The target is a tetratricopeptide repeat protein from Massilia.

Target sequence: MALILDRQLDEAIFLECDAGATESDAGNFELAEKHYLKSWDMFPEPKFGWNSSQVRLYAISDFYLGWKKLEKALEWAMLVFKTELLEGDGTPQLKVGIIQFEMGNLDAAYAGFRDAFTISGKRTFQGFDKKYLNFYLAKAKEVK

Starting nanobody, with residues numbered sequentially along each chain: EVQLVESGGGLVQAGGSLRLSCVASGITDGLRLMAWYRQPPGNERDWVATILEDITLYADSVKGRFTVSRDNAKNTLYLQMNSLEPEDTATYYCWDLSRKIWGQGTLVTVSS

Folding the sequences together gives this model.
């Protein structure tokens, strides 16, 4: 069970993260990065144990992915594995797989997609570009 | 100038074990996102494992047999390879994803 972050602090972290999103939408990626990184620095220890830790890590990873800083996107997506993961939710594995795919690391992408599919099926891929599920299904057929 | 140097390769019998090292020199801010790749003779490089801190991801072909670890004080990445099979024969490379630097590789040959 995740710890409950102080409401006022959680709101301040959210607003800092939202400032990052605003700057990112305006194309000010380096300023956006400062906001996103500050939002993470605002978490008290244990940084990965809070009820909002995971969503902030995804936000930072998604920011780097949109900026095409794929290696940083992967770092932040992998840090999600330090949070309290929900049983039956393959989203952490899917996100790593997606970033690996965009990096051209297709074997690593396949492993992430396979794990995500095993944990929570094809519905894990809903809301993402169909190319990811299609790639997984095609490669899984070859491996058999 | 940052360099990665692998070592520990050699000839080993099927079922045996080896431990590879990847030493980073010229680093002031430590190792972050690292990977092991391998290139079988006449083939492309294949992903083996990725590590960030204590978080590890493995290719299916090595899962349960290989273990990645690191010694941050020595800026060294390790690959412990157990239950080796002839299919594991390859040149093994470490890859610093953040700095986009490859090592020069170390050859592992697994005889049947």
């Amino acid at each position: 069970m995740a710890l409950i972050l102080d409401r006022q602090l959680d709101e301040a972290i959210f607003l800092e993260c939202d400032a990052g999103a605003t700057e990112s939408d305006a194309g000010n990626f380096e300023l956006a990065e400062k906001h996103y990184l500050k939002s993470w620095d605002m978490f008290p220890e244990p940084k990965f144990g809070w009820n909002s830790s995971q969503v902030r890590l995804y936000a930072i990873s998604d920011f780097y992915l949109g900026w095409k800083k794929l290696e940083k996107a992967l770092e932040w997506a992998m840090l999600v594995f330090k949070t309290e993961l929900l049983e039956g939710d393959g989203t952490p594995q899917l996100k790593v797989g997606i970033i690996q795919f965009e990096m051209g690391n297709l074997d690593a992408a396949y492993a992430g997609f396979r794990d995500a599919f095993t944990i929570s099926g094809k519905r894990t891929f809903q809301g993402f570009d169909k190319k990811y599920l299609n790639f997984y299904l095609a490669k899984a057929k070859e491996v058999k | 100038e940052v360099q990665l140097v692998e070592s520990g390769g050699g000839l080993v019998q099927a079922g045996g074990s080896l431990r590879l090292s990847c030493v980073a020199s010229g680093i002031t801010d430590g190792l972050r996102l690292m990977a092991w790749y391998r290139q079988p003779p006449g083939n492309e490089r294949d992903w083996v494992a990725t590590i960030l801190e204590d978080i590890t991801l493995y290719a299916d072909s090595v899962k349960g047999r290989f273990t990645v670890s690191r010694d941050n004080a020595k800026n060294t990445l390790y690959l412990q390879m157990n239950s080796l099979e002839p299919e594991d024969t390859a040149t093994y490379y470490c890859w610093d994803l953040s700095r986009k630097i490859w090592g020069q590789g170390t050859l592992v040959t697994v005889s049947s």

Every structure and every binding effect described here comes from computation; none has been measured.

Q: The starting design is the first working design. Its Leu33 sits in CDR1. Is the Leu33Asn variant going to bind the target worse?

A: Yes, much worse, according to the prediction. Leu33 lies against the target's Leu74 and Glu75. With Asn33 the model cannot settle on a reliable placement, so there are no new contacts to compare. A likely reason is that Asn swaps a nonpolar side chain for a polar one beside Leu74. The starting design remains the working design.

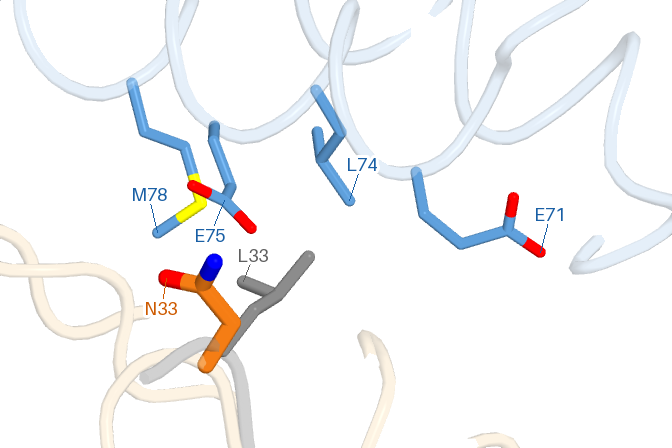
Close-up of Leu33Asn laid onto the working design's pose, with the old side chain gray, the new one orange and target residues Glu71, Leu74, Glu75 and Met78 blue. Throughout, dashed lines are the polar contacts of just the one model drawn; only those that persist from model to model count as bonds in the text.

Q: Two CDR2 positions change together in the working design. Estimate whether Thr50Tyr/Ile55Gln improves, impairs, or maintains binding.

A: Likely impairs, with a large predicted loss. Before the change, Thr50 touches the target's Met78, and Ile55 rests on Met78, Leu79, Phe81 and the Lys82 side chain. The model gives no trustworthy pose for the variant. Polar Gln55 may suit that largely nonpolar patch poorly, but bulky Tyr50 could be equally to blame; the pair does not separate them. Neither substitution is kept.

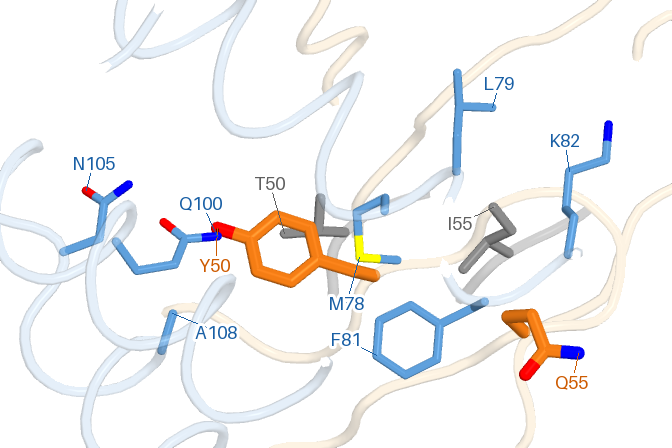
Close-up of Ile55Gln/Thr50Tyr with target residues Met78, Leu79, Phe81, Lys82, Gln100, Asn105 and Ala108.

Q: State whether Ile55Val, a single CDR2 substitution in the working design, is favourable or unfavourable for binding.

A: Favourable, by prediction. Val55 still meets the target's Met78, Phe81 and Lys82, though it gives up Leu79. Elsewhere, the binder's Leu33 gains contact with Glu71 and its Asp54 forms a salt bridge with Lys82, while Tyr37 loses a hydrogen bond to Asn105. The smaller nonpolar side chain may simply fit better here. Val55 is carried forward in the new working design.

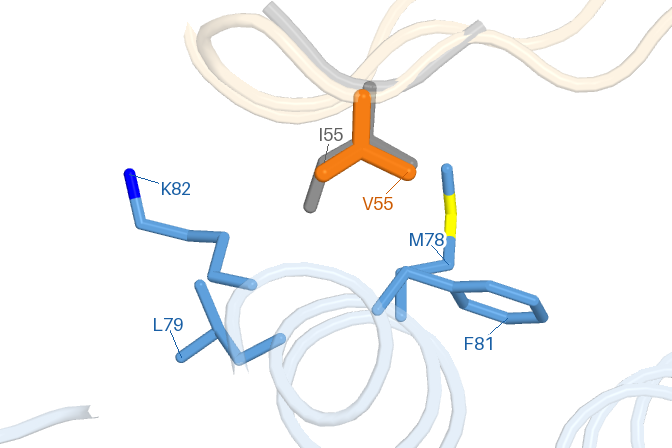
Close-up of Ile55Val with target residues Met78, Leu79, Phe81 and Lys82.

Q: Next come one CDR1 and two CDR2 substitutions, the last restoring the original residue at 55. Would Leu33Phe/Leu52Phe/Val55Ile disrupt binding to the target?

A: Yes, binding is predicted to be strongly disrupted. The contacts alone do not show why: Phe33 trades Glu71 for Met78 while keeping Leu74 and Glu75, Phe52 keeps Glu75, Met78 and Leu79, and Ile55 keeps Val55's contacts. The binder's Lys100 also touches Glu71, but its Ser98 loses a hydrogen bond to Glu75. With three substitutions at once, none can be singled out yet. The working design stands.

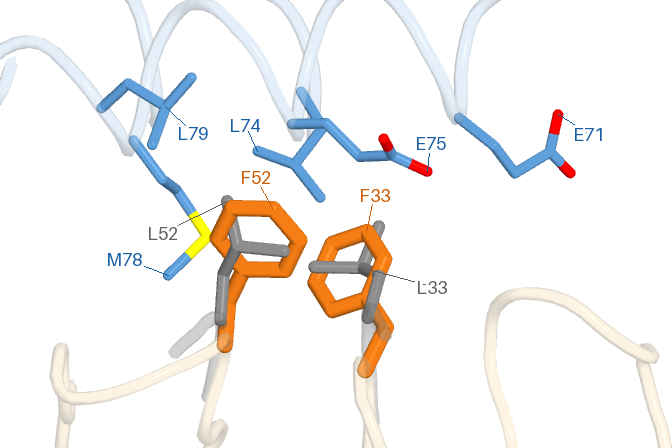
Close-up of Leu33Phe/Leu52Phe with target residues Glu71, Leu74, Glu75, Met78 and Leu79.

Q: Arg32 is in CDR1. Is the Arg32Lys variant going to bind the target worse than the working design?

A: Yes, worse, the model predicts. Arg32 forms a salt bridge with the target's Glu75; Lys32 keeps the positive charge but makes no lasting contact. Leu33 also loses its contact with Glu71. The shared charge evidently does not guarantee the same pairing, perhaps because the two side chains differ in size and shape. Arg32 stays.

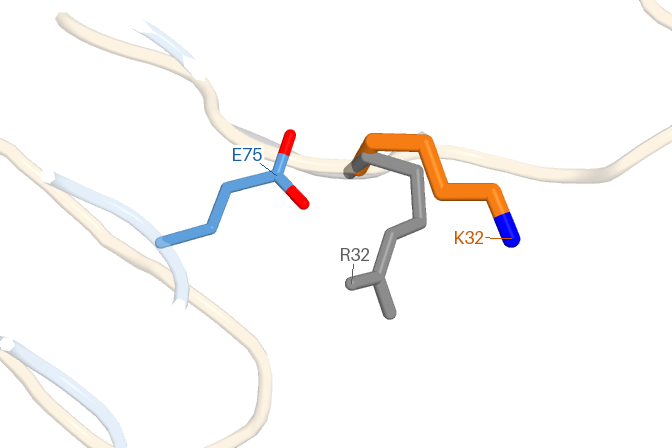
Close-up of Arg32Lys with target residue Glu75.

Q: Leu57 lies near the end of CDR2. Estimate whether Leu57Ser improves, impairs, or maintains binding relative to the working design.

A: Likely impairs, and by a large predicted margin. Leu57 sits against the target's Met78, Phe81 and Val96, whereas Ser57 holds no stable contact with any of them. Leu33 loses Glu71 as well. Ser is probably too small to fill the space Leu leaves. Leu57 is retained.

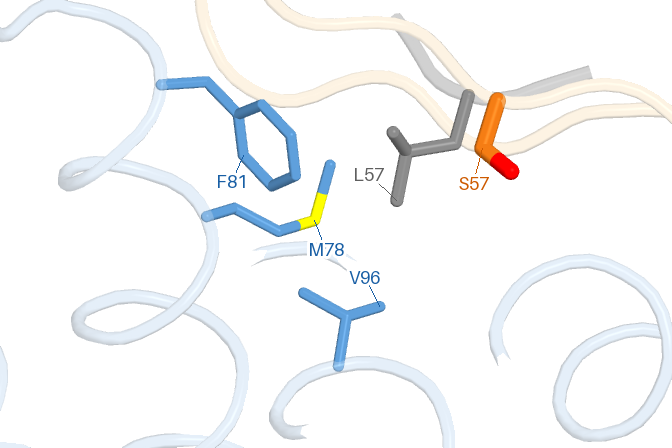
Close-up of Leu57Ser with target residues Met78, Phe81 and Val96.

Q: Neighbouring acids in CDR2 change together in the working design. State whether Glu53Asp/Asp54Gly is favourable or unfavourable for binding.

A: Unfavourable, with a large predicted loss. Glu53 and Asp54 each form a salt bridge with the target's Lys82. The shorter Asp53 only grazes Leu79 and Lys82, and Gly54, with no side chain to offer, holds nothing. Leu33 also loses Glu71. Losing both charge pairs is a plausible cause, though this double change cannot apportion the damage. Both acids remain.

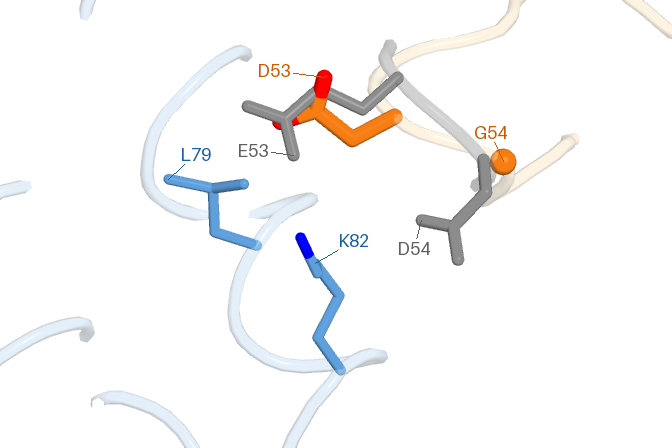
Close-up of Glu53Asp/Asp54Gly with target residues Leu79 and Lys82.

Q: Would Leu57Trp, a much larger side chain at the same CDR2 position in the working design, disrupt binding to the target?

A: Yes, binding is predicted to be worse, though not drastically so. Trp57 keeps the target's Phe81 and Val96 and adds Gln93 and Gly112, but leaves Met78; Leu33 also loses Glu71. New contacts do not rescue the design, perhaps because so large a ring system is hard to accommodate. Leu57 stays.

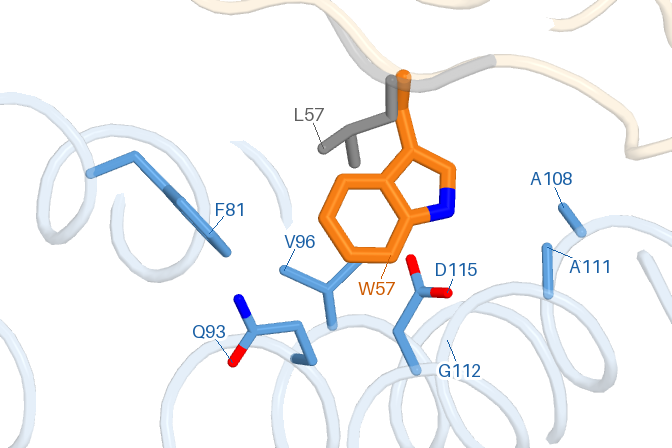
Close-up of Leu57Trp with target residues Phe81, Gln93, Val96, Ala108, Ala111, Gly112 and Asp115.

Q: Is the Leu57Ile variant, another change at that position in the working design, going to bind the target worse?

A: Yes, much worse, by prediction. Leu57's firm contacts with Met78, Phe81 and Val96 become glancing ones, with a similarly weak touch on Gln100. Ile is as nonpolar as Leu and equal in size, so the difference probably lies in its branched shape. The working design is unchanged.

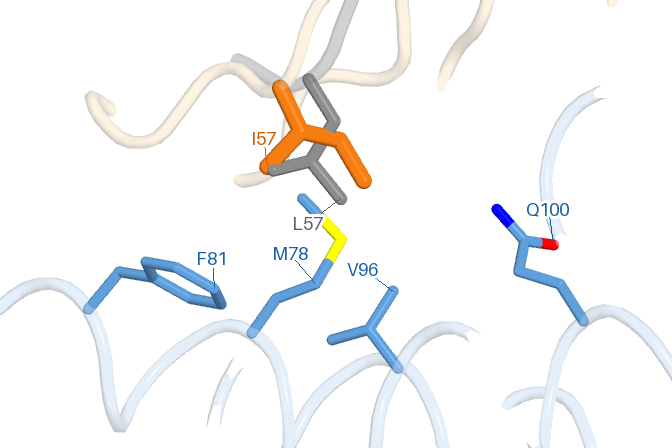
Close-up of Leu57Ile with target residues Met78, Phe81, Val96 and Gln100.

Q: One substitution in CDR2 is paired with one in CDR3. Estimate whether Val55Ile/Lys100Asn improves, impairs, or maintains binding relative to the working design.

A: Likely impairs, with a large predicted drop. Val55 contacts Met78, Phe81 and Lys82, and Lys100 forms a salt bridge with the target's Glu71; the variant yields no dependable pose. Ile55 is already the weaker choice from the earlier comparison. Asn100 also lacks the positive charge needed to pair with Glu71, which may add to the loss, but Lys100Asn is not tested alone. Neither change is adopted.

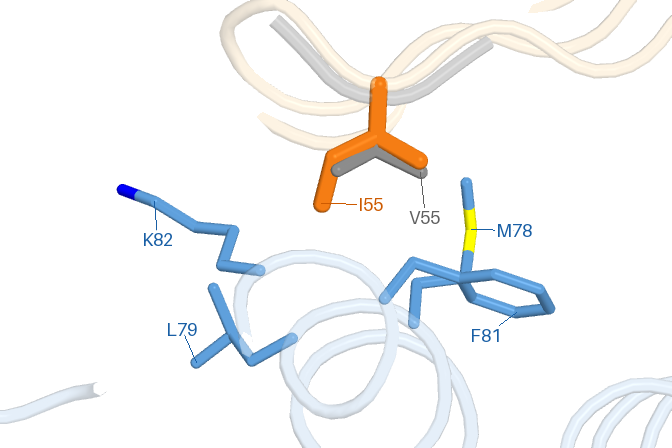
Close-up of Val55Ile with target residues Met78, Leu79, Phe81 and Lys82.

Q: State whether Leu33Arg/Leu52Asn/Asp54Tyr, one CDR1 and two CDR2 substitutions in the working design, is favourable or unfavourable for binding.

A: Unfavourable, and heavily so in the prediction. Leu33 touches Glu71, Leu74 and Glu75; Leu52 touches Glu75, Met78 and Leu79; Asp54 pairs with Lys82. The model finds no convincing arrangement for the replacements. Together they remove two nonpolar side chains and one negative charge, a plausible but undivided cause. All three original residues stay.

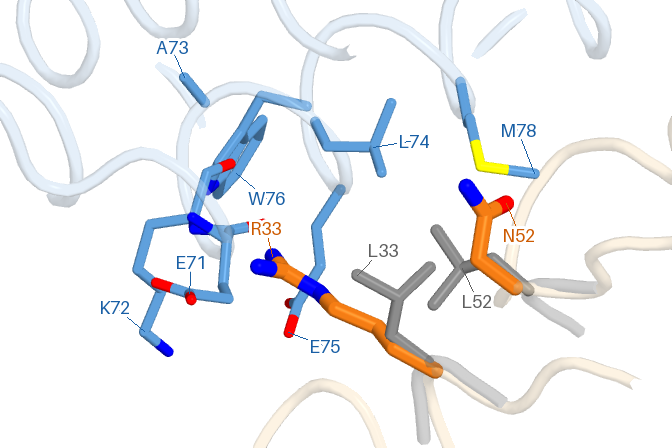
Close-up of Leu33Arg/Leu52Asn laid onto the working design's pose, with target residues Glu71, Lys72, Ala73, Leu74, Glu75, Trp76 and Met78.

Q: Would Thr50Ile/Ser98Thr, which changes CDR2 and CDR3 of the working design, disrupt binding to the target?

A: Yes, severe disruption is predicted. Thr50 rests on the target's Met78, and Ser98 hydrogen-bonds to Glu75. The variant's placement is too uncertain to reveal what replaces those contacts. Both substitutions add bulk, but nothing here shows which one matters, or why. Thr50 and Ser98 remain.

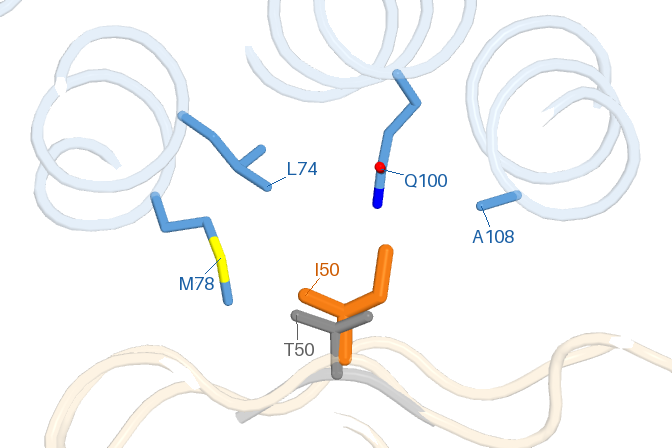
Close-up of Thr50Ile laid onto the working design's pose, with target residues Leu74, Met78, Gln100 and Ala108.

Q: Glu53, in CDR2, is now changed alone in the working design. Is the Glu53Leu variant going to bind the target worse?

A: No, about equally, on the model's estimate. Yet Glu53's salt bridge with the target's Lys82 disappears, Leu53 only brushes Leu79, and Leu33 loses Glu71. The salt bridge may therefore contribute little overall. That makes Asp54Gly a stronger suspect in the earlier double change, without proving it. With no clear gain, Glu53 is kept.

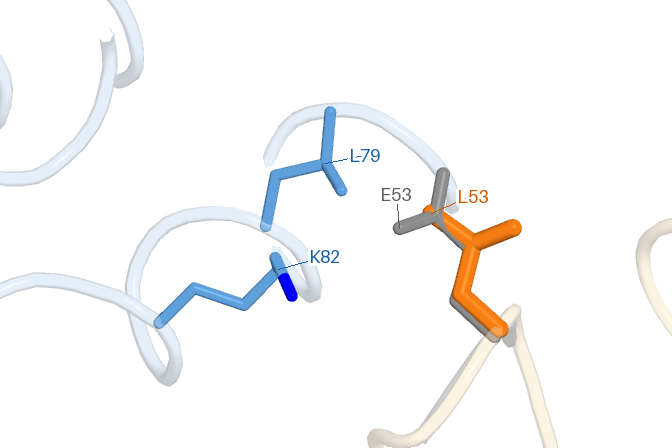
Close-up of Glu53Leu with target residues Leu79 and Lys82.

Q: Estimate whether Arg32Lys/Leu52Phe, a CDR1 and CDR2 pair in the working design, improves, impairs, or maintains binding.

A: Likely improves. Phe52 retains Leu52's contacts with the target's Glu75, Met78 and Leu79, while Lys32 only skims Glu75 in place of Arg32's salt bridge. Ser98 loses its hydrogen bond to Glu75. Since Arg32Lys alone is predicted to hurt this same working design, Leu52Phe is the probable source of the gain, perhaps through its larger nonpolar surface. Both substitutions enter the new working design.

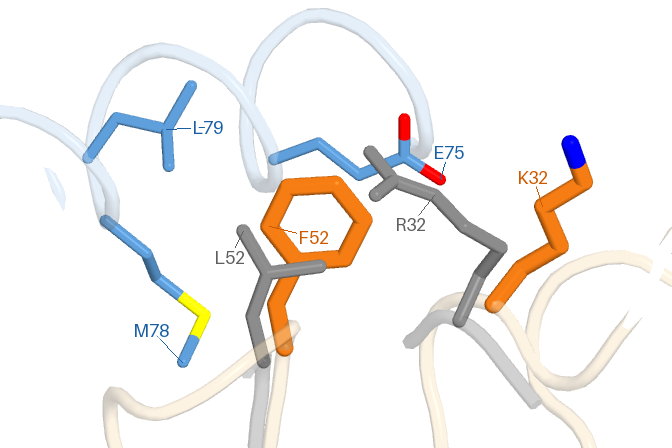
Close-up of Leu52Phe/Arg32Lys with target residues Glu75, Met78 and Leu79.

Q: With Phe52 now in place, State whether Leu33Phe in CDR1 is favourable or unfavourable for binding.

A: Unfavourable, with a large predicted penalty. Leu33 contacts Glu71, Leu74 and Glu75, but the model offers no secure pose with Phe33. This time the substitution stands alone, so the loss belongs to it. Since Phe is also nonpolar, its greater bulk is the likelier problem. Leu33 stays.

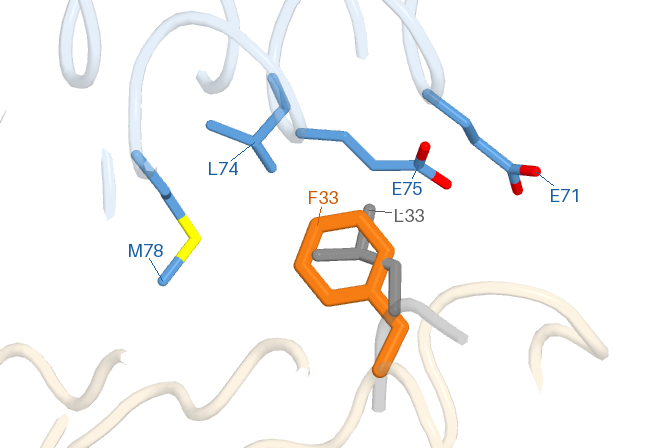
Close-up of Leu33Phe with target residues Glu71, Leu74, Glu75 and Met78.

Q: Would Val55Leu, in CDR2 of the working design, disrupt binding to the target?

A: Yes, strongly, the prediction says. Leu55 keeps the target's Met78 and Lys82 and exchanges Phe81 for Leu79, while the binder's Thr50 loses Met78. As with Ile55, a larger nonpolar side chain does worse than Val, which suggests limited room. Val55 remains.

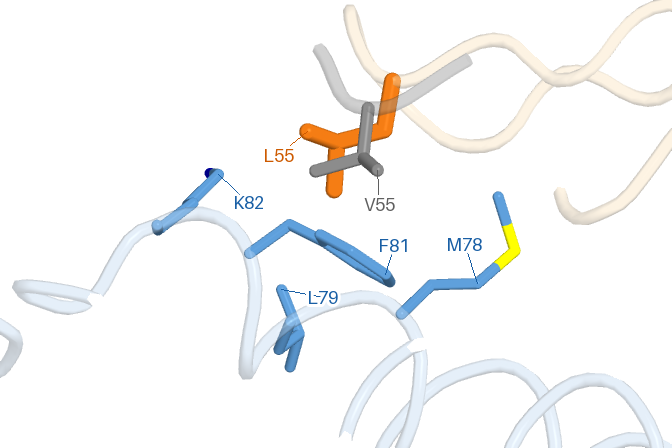
Close-up of Val55Leu with target residues Met78, Leu79, Phe81 and Lys82.

Q: Two substitutions near the end of CDR2 join one in CDR3. Is the Leu57Gln/Tyr58Gln/Ser98Glu variant going to bind the target worse than the working design?

A: No, better, by prediction. Leu57's nonpolar contacts with Met78, Phe81 and Val96 give way to hydrogen bonds from Gln57 to the target's Gln100 and the backbone of Ala108. Gln58 merely grazes Ala111, where Tyr58 holds nothing steady. Glu98 rests on Glu71 but brings its negative charge close to Glu75. Gln57's hydrogen bonds offer a plausible reason for the gain, though the three changes are not separated. All three are carried forward.

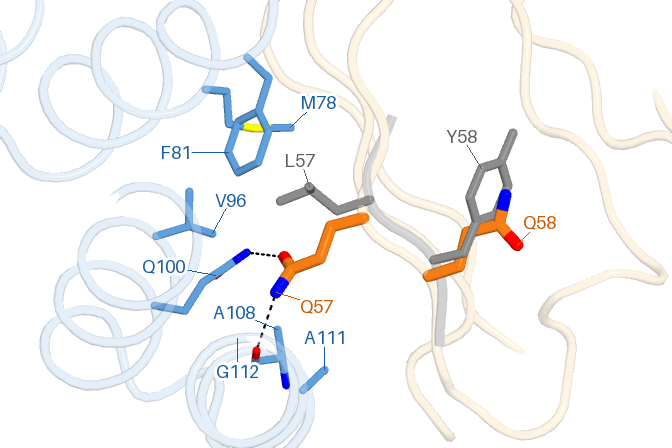
Close-up of Leu57Gln/Tyr58Gln with target residues Met78, Phe81, Val96, Gln100, Ala108, Ala111 and Gly112.

Q: Ile51 is also in CDR2. Estimate whether Ile51Pro improves, impairs, or maintains binding relative to the working design.

A: Likely impairs, by a large predicted margin. The direct contact hardly changes, since both Ile51 and Pro51 only skim the target's Met78. Thr50 next door, however, loses Met78. Proline's rigid ring may disturb the local backbone, a cost that side-chain contacts would not fully show. Ile51 stays.

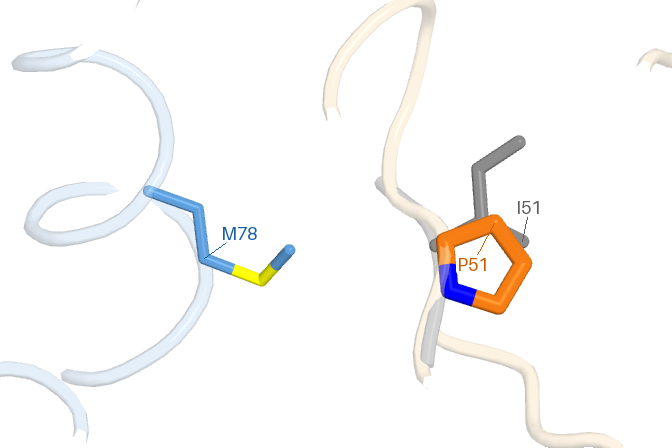
Close-up of Ile51Pro with target residue Met78.

Q: Which design finishes as the overall best?

A: The one carrying Arg32Lys/Leu52Phe/Ile55Val/Leu57Gln/Tyr58Gln/Ser98Glu, predicted to bind far better than the starting design.

Final sequence: EVQLVESGGGLVQAGGSLRLSCVASGITDGLKLMAWYRQPPGNERDWVATIFEDVTQQADSVKGRFTVSRDNAKNTLYLQMNSLEPEDTATYYCWDLERKIWGQGTLVTVSS

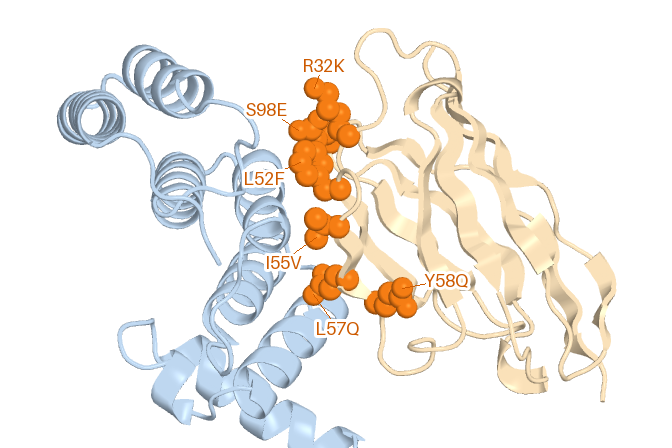
The whole final complex, with the target pale blue, the binder pale orange and the side chains that differ from the start shown as orange spheres.

Q: What does this target want from a binder?

A: The predictions favor a nonpolar centre bordered by matched charges. Position 33 wants Leu against Glu71, Leu74 and Glu75; Asn and Phe each fail alone, and Arg fails in a combination. Position 55 wants compact, nonpolar Val near Met78, Phe81 and Lys82, rather than larger Ile or Leu. Phe52 probably helps beside Met78 and Leu79.

Position 57 needs a good match, not just any nonpolar group: Leu works, Ser, Ile and Trp do worse, and Gln appears in the best design, hydrogen-bonding to Gln100 and Ala108, though its own share of that gain is unproven. Thr50 touches Met78, and the combinations that replace it fare badly.

Around the edge, acids at 53 and 54 face Lys82, although Glu53 looks replaceable by Leu. Lys100 pairs with Glu71, Asp60 with Arg114 and Lys63 with Asp115; keeping these opposite charges is sensible, but none is tested alone. Trp47, against Asp107, Ala108 and Ala111, is likewise untested. At 32, Lys is weaker than Arg when changed alone, so its place in the best design is no recommendation. Avoid proline at 51, extra bulk at 33 or 55, and the assumption that more contacts mean tighter predicted binding.